# Nanobody mutations at the surface of a Crp/Fnr regulator

The target was a bacterial transcriptional regulator of the Crp/Fnr family, and the site centred on an exposed β-strand.

Target sequence: MADSLETFDVQQFLSKAGVGKTIASFSKGSPIYAQGDTCDAVYYVQDGTIKLTVVSESGKQATIALLNPGDFAGEECMSTLQPFRSASATALTDCVLLRLTKIEMKRVVDAEVAMSGLFIAHLLARTNRIQADLIDQLFNSSEKRLARTLLLLANFGKEGVTETLVPDISQETLAAMIGCTRSRVNFFLNRFRKLGFIDYDERIRVNKSLLQVILHD

Starting nanobody (VHH): QVQLQESGGGLVQAGGSLRLSCAASGRTDSIVAMGWFRQAPGKEREFVAAVFRPNGSTYYADSVKGRFTISRDNAKNTVFLQMNSLKPEDTAVYYCAGNTTGEFSTDGKGIDYWGKGTQVTVSS

Structure prediction before any mutation:
Amino acid sequence: MADSLETFDVQQFLSKAGVGKTIASFSKGSPIYAQGDTCDAVYYVQDGTIKLTVVSESGKQATIALLNPGDFAGEECMSTLQPFRSASATALTDCVLLRLTKIEMKRVVDAEVAMSGLFIAHLLARTNRIQADLIDQLFNSSEKRLARTLLLLANFGKEGVTETLVPDISQETLAAMIGCTRSRVNFFLNRFRKLGFIDYDERIRVNKSLLQVILHD
Amino acid sequence: QVQLQESGGGLVQAGGSLRLSCAASGRTDSIVAMGWFRQAPGKEREFVAAVFRPNGSTYYADSVKGRFTISRDNAKNTVFLQMNSLKPEDTAVYYCAGNTTGEFSTDGKGIDYWGKGTQVTVSS
């Protein structure tokens, strides 16, 4: 935890660096930029909350981030490989933003160690959140379904039943039962074994701790 | 066309208070952002504060935070700057500024309308 980040005054820092900046106000619900727009600037959130959304080729929409005071928006614009906004940004509340051009932002990051440090901390926080969201998207419902299926097959929790062994069925059959790939089933089983939720000999023995997977959310 | 007229400047002792007013006339319904800049002798003009319509959001230069308050009376098309705990360093000509967009550059470039300025002098 960086206890100095909230004492660092970005406004004063940018003023001392001689970087021209634009103050932009957006009312709640207003678009800030759209997915697919050419990008020419990075925003720093001074006040309010920004919502980032994406739309897939099939028209499905997802919220991928909420950005609060101290966060940057549109920072992917700093990549030499991405000339377009990867998401739409909308003001979730009334917002006051500081807008820096791509050129101005690059100059400050290259020349000012404190700004580089702040920007890196922001990127690491975003990366960690994205990784957590990706893990949830890839594994959550399939993982829960597999755990529930294993518990059911082992007759776990039934009165008068002491057996905790899953019948001898293939990973292909388990995959078909829960609606995912065999590769996914293998991944989850190995993970459950490493965590101590199951023991894997010739047959799967289900431990009580496997309930943690189902009861979590 | 929009005209901006400042008033309320004057001489005050350090620690005192002044309230500046900026009356907008003409096609004032097009003004989304209004604010104040100041210029001390021999120095560059610097941003002081801005207020934005319709949400009333404000933004202040670091040097005046906590001492100055900007407000807007939409019915009278007037912006106020309440200046408390004044210091000799606050001595400057204060200019009202207005923009037709929701943006306000702190270097003063791209500002659509300027007032003529009002002198504030803070003596020790």

Numbering is sequential along each chain, not by antibody convention. The nanobody's CDR3 paired backbone to backbone with target K21, I23 and S25, while CDR2 lay against neighbouring side chains. All structures and effects were computed, so each outcome reflects a prediction rather than an assay. The starting design was the first lead.

## T58M, Y59S and S105Y

Binder T58 grazed target V96, Y59 packed against target I23, Q46 and L98, and S105 hydrogen-bonded to target T22. Modelling suggested that mutating all three greatly loosened binding. No reliable pose emerged. Losing the tyrosine ring may have mattered, but the mutations could not be separated.

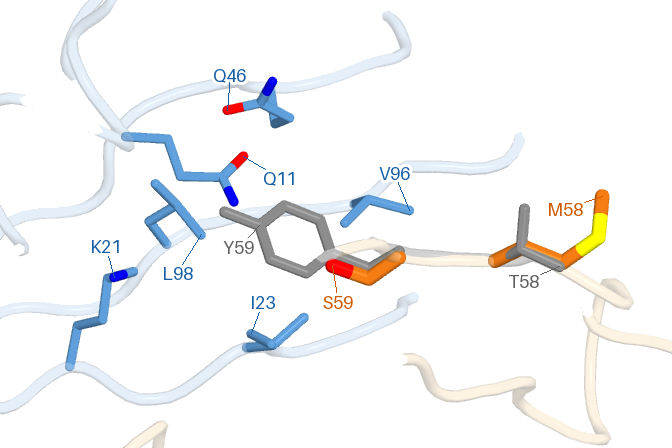
Y59S and T58M near target I23, Q46, V96 and L98, with old side chains gray, new ones orange and target residues blue. Dashes in these pictures mark polar contacts in a single prediction; a bond that most other predictions lack is treated as absent in the text.

## Y59W

Tryptophan replaced the CDR2 tyrosine resting on target I23, Q46 and L98. The variant was predicted to be a far worse binder. It could not be placed confidently, perhaps because the larger indole did not fit.

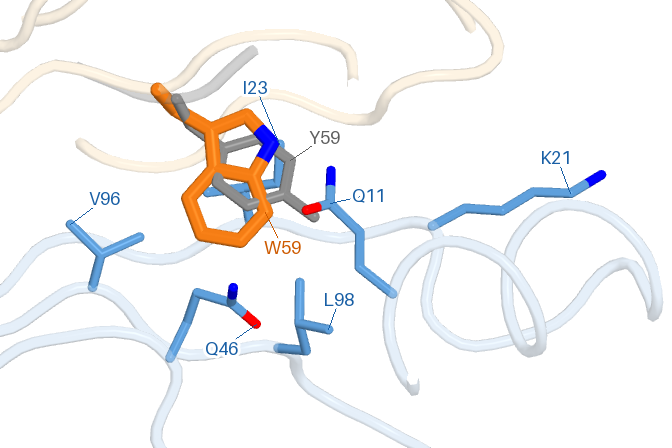
Y59W with target I23, Q46 and L98.

## P54E

Binder P54, in CDR2, only brushed target S27. Following P54E, the complex showed improved predicted binding, and this variant became the current lead. E54 packed against S27 and hydrogen-bonded to it, which proline's side chain cannot do. Framework D62 and K65 also reached target Q12 and Q11, respectively, so the benefit may have been partly indirect.

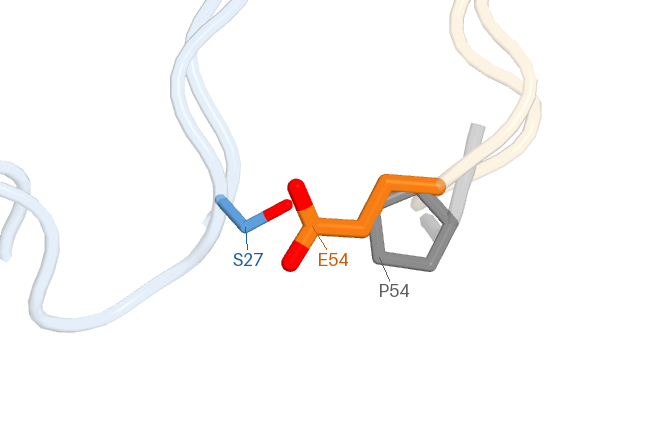
P54E beside target S27.

## T106S

Binder T106, in CDR3, paired with the backbone of target K21 and packed against K21 and I23. With serine there, predicted affinity fell sharply. The nanobody adopted another pose, with S106 bonding to the backbone of target S25 and S27. Threonine's methyl group probably helped hold the strands in register.

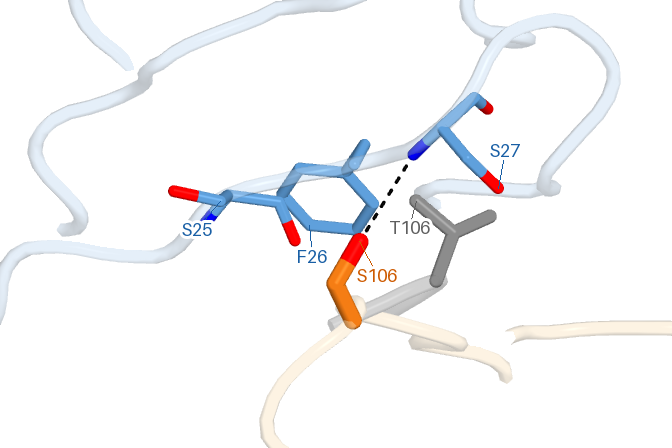
T106S with target S25, F26 and S27.

## N55D

Binder N55, in CDR2, hydrogen-bonded to target S25 and S27 and lay against D94. After N55D, a large loss in affinity was expected relative to the current lead. No dependable pose was found. Aspartate plausibly repelled target D94, and it also lacks asparagine's side-chain hydrogen-bond donor.

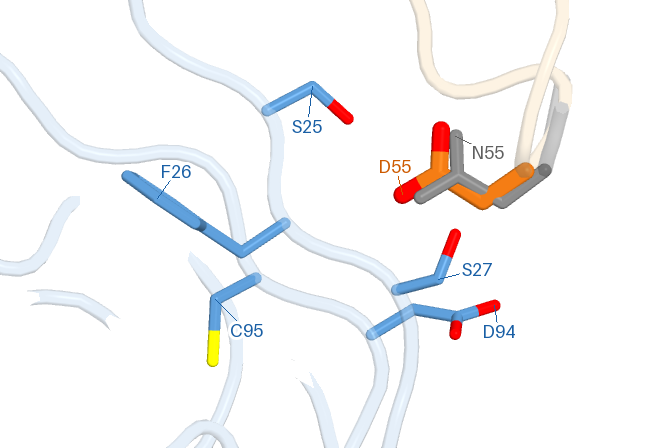
N55D near target S25, S27 and D94.

## F104I

Binder F104, in CDR3, held target I23 through a backbone hydrogen bond. The modelled complex suggested that F104I tightened binding, making it the current lead. I104 kept that bond. Binder Y59 gained target K21 and D62 gained target S15, while the N55–S27 and K65–Q11 binder–target bonds disappeared. Local contacts did not explain the gain, although β-branched isoleucine generally suits strands.

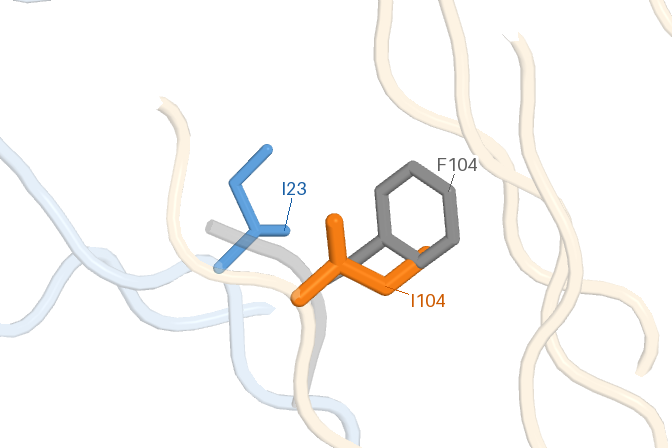
F104I beside target I23.

## T106D

Aspartate replaced the threonine that bonded to target K21's backbone and packed on K21 and I23. This was probably a worse binder, according to the prediction. D106 kept the hydrogen bonds and added a salt bridge to K21, but lost I23, and binder D62 left target S15. An exposed ion pair apparently did not repay the lost packing.

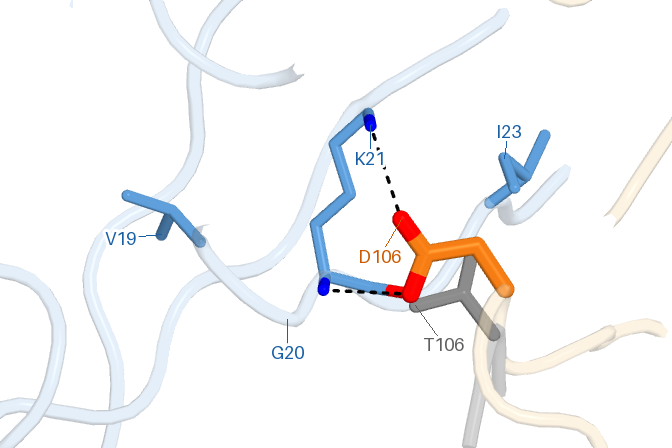
T106D with target K21 and I23.

## S105N

Binder S105, in CDR3, hydrogen-bonded to target T22. Following S105N, modelled binding was impaired. N105 kept the bond, leaving no obvious local cause. Elsewhere, binder D62 lost target S15, although N55 regained target S27 and Y59 reached target Q11.

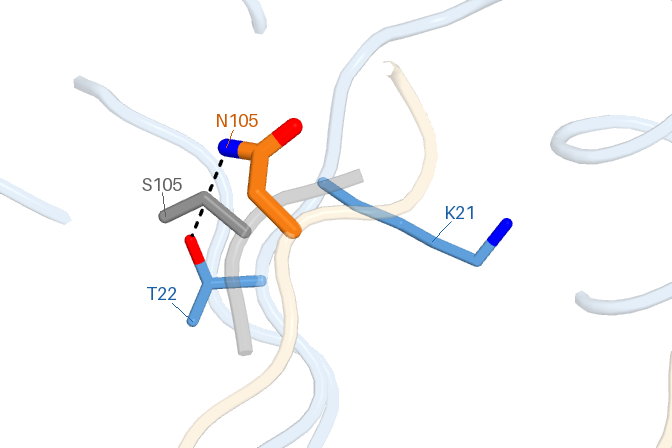
S105N beside target K21 and T22.

## F52L

Binder F52, in CDR2, covered target I23 and S25. When it became leucine, predicted affinity dropped steeply. The pose was left uncertain, suggesting that a smaller hydrophobic group could not replace the flat ring.

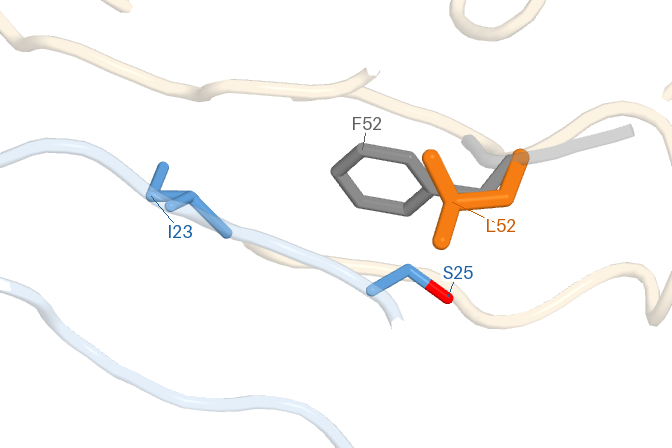
F52L near target I23 and S25.

## N55Y

In the current lead, binder N55 hydrogen-bonded to target S25 and touched D94. After N55Y, computed affinity was much lower. Y55 packed against target S27 and D94 but lost the S25 bond, which a long aromatic side chain was probably ill placed to make. Binder D62 also left target S15 and approached the like-charged target D9.

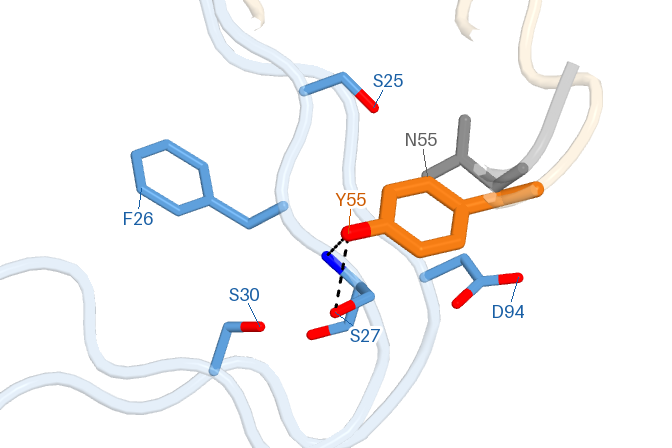
N55Y with target S25, S27 and D94.

## N55T, S105N and T106D

Binder N55 contacted target S25 and D94, S105 bonded to target T22, and T106 gripped target K21 and I23. Modelling suggested that the three mutations together loosened binding greatly. The pose shifted: T55 retained asparagine's contacts, but N105 merely grazed T22 and D106 only skimmed target V19. Both CDR3 mutations had been unfavourable alone, and together they may have unfastened this end of the pairing.

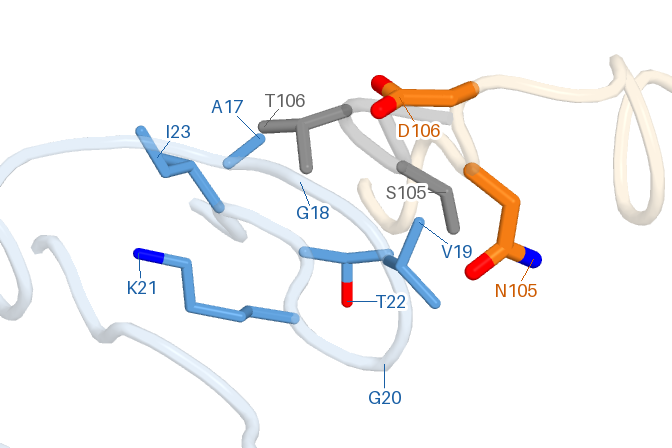
T106D and S105N near target V19, K21, T22 and I23.

## F52I

Isoleucine replaced the phenylalanine lying over target I23 and S25. The prediction marked this variant as a much poorer binder. As with leucine, no pose could be trusted, so hydrophobicity alone seemed insufficient here.

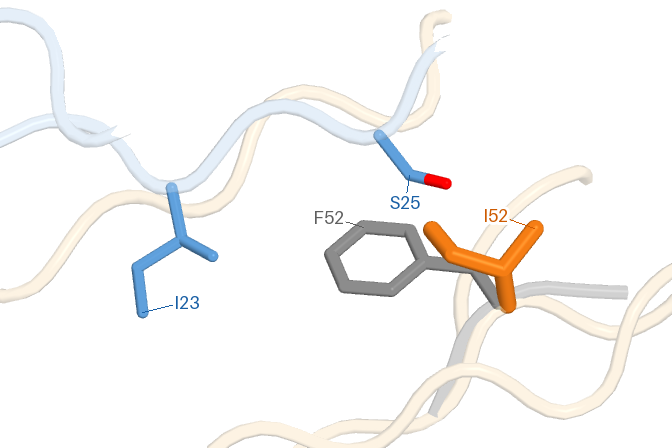
F52I near target I23 and S25.

## N55T, G102A and S105N

Binder N55 contacted target S25 and D94, G102 paired with the S25 backbone, and S105 bonded to target T22. Following these mutations, predicted binding improved, and the variant became the current lead. All three hydrogen bonds persisted. T55 added packing on target S27, A102 on S25, and binder Y59 on target S15. Small methyl-bearing side chains may have filled gaps, but no single mutation could be credited, and S105N had been unfavourable alone.

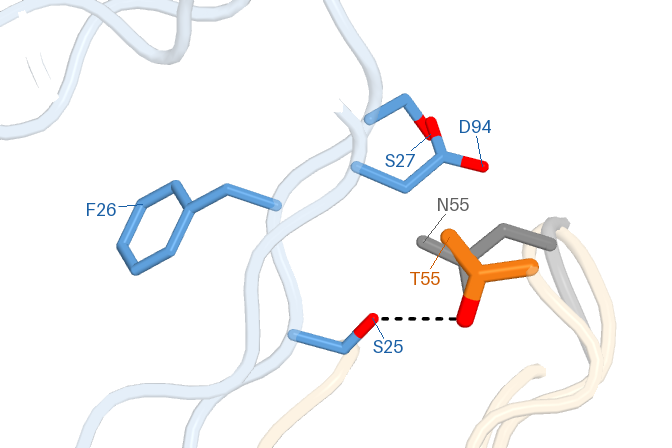
N55T with target S25, S27 and D94.

## T55Y

Binder T55 hydrogen-bonded to target S25 and packed against S27 and D94. With tyrosine in its place, expected affinity fell markedly. Y55 kept the packing but not the S25 bond, and binder E54 lost its bond to target S27. The ring probably disturbed this small polar network.

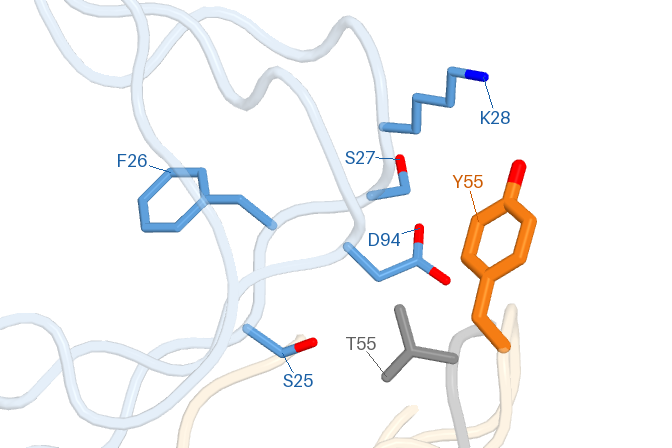
T55Y with target S25, S27 and D94.

## T55F, E103D and T106R

Binder T55 bonded to target S25, E103 packed on target T22 and A24 and formed a salt bridge with R99, and T106 held target K21 and I23. After these mutations, a large affinity loss was predicted, with no credible pose. Phenylalanine cannot supply the S25 bond, aspartate may fall short of R99, and arginine could repel K21, but their contributions remained unresolved.

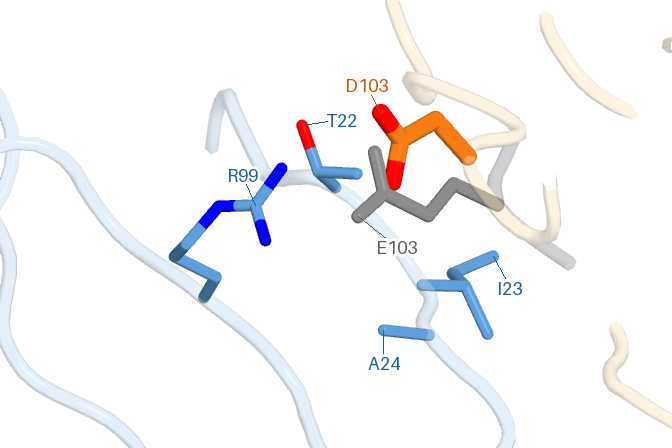
E103D near target T22, A24 and R99.

## The final design and what the target favoured

The best design carried P54E, N55T, G102A, F104I and S105N. It had a confidently modelled interface and was predicted to bind far better than the start.

Final sequence: QVQLQESGGGLVQAGGSLRLSCAASGRTDSIVAMGWFRQAPGKEREFVAAVFRETGSTYYADSVKGRFTISRDNAKNTVFLQMNSLKPEDTAVYYCAGNTTAEINTDGKGIDYWGKGTQVTVSS

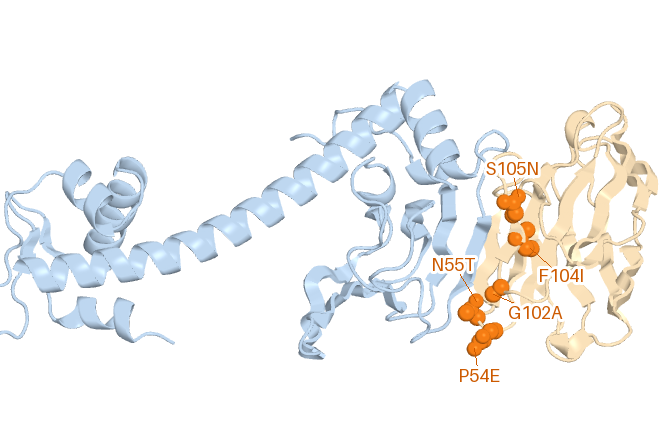
The final complex, with the target pale blue, the binder pale orange and side chains differing from the start as orange spheres.

The predictions favoured backbone pairing of binder positions 102, 104 and 106 with target S25, I23 and K21. Isoleucine suited 104 and threonine suited 106, while A102 and N105 improved the design only as part of a combination. Around target I23, they favoured keeping binder F52 and Y59. Framework F47 also packed there but was untested, and binder E103's salt bridge to target R99 was never probed alone.

Near target S25, S27 and D94, the predictions favoured glutamate at binder position 54 and a small, neutral hydrogen-bonding residue at 55. They argued against aspartate or tyrosine at 55, leucine or isoleucine at 52, tryptophan at 59, and serine or aspartate at 106, even when the latter offered a salt bridge.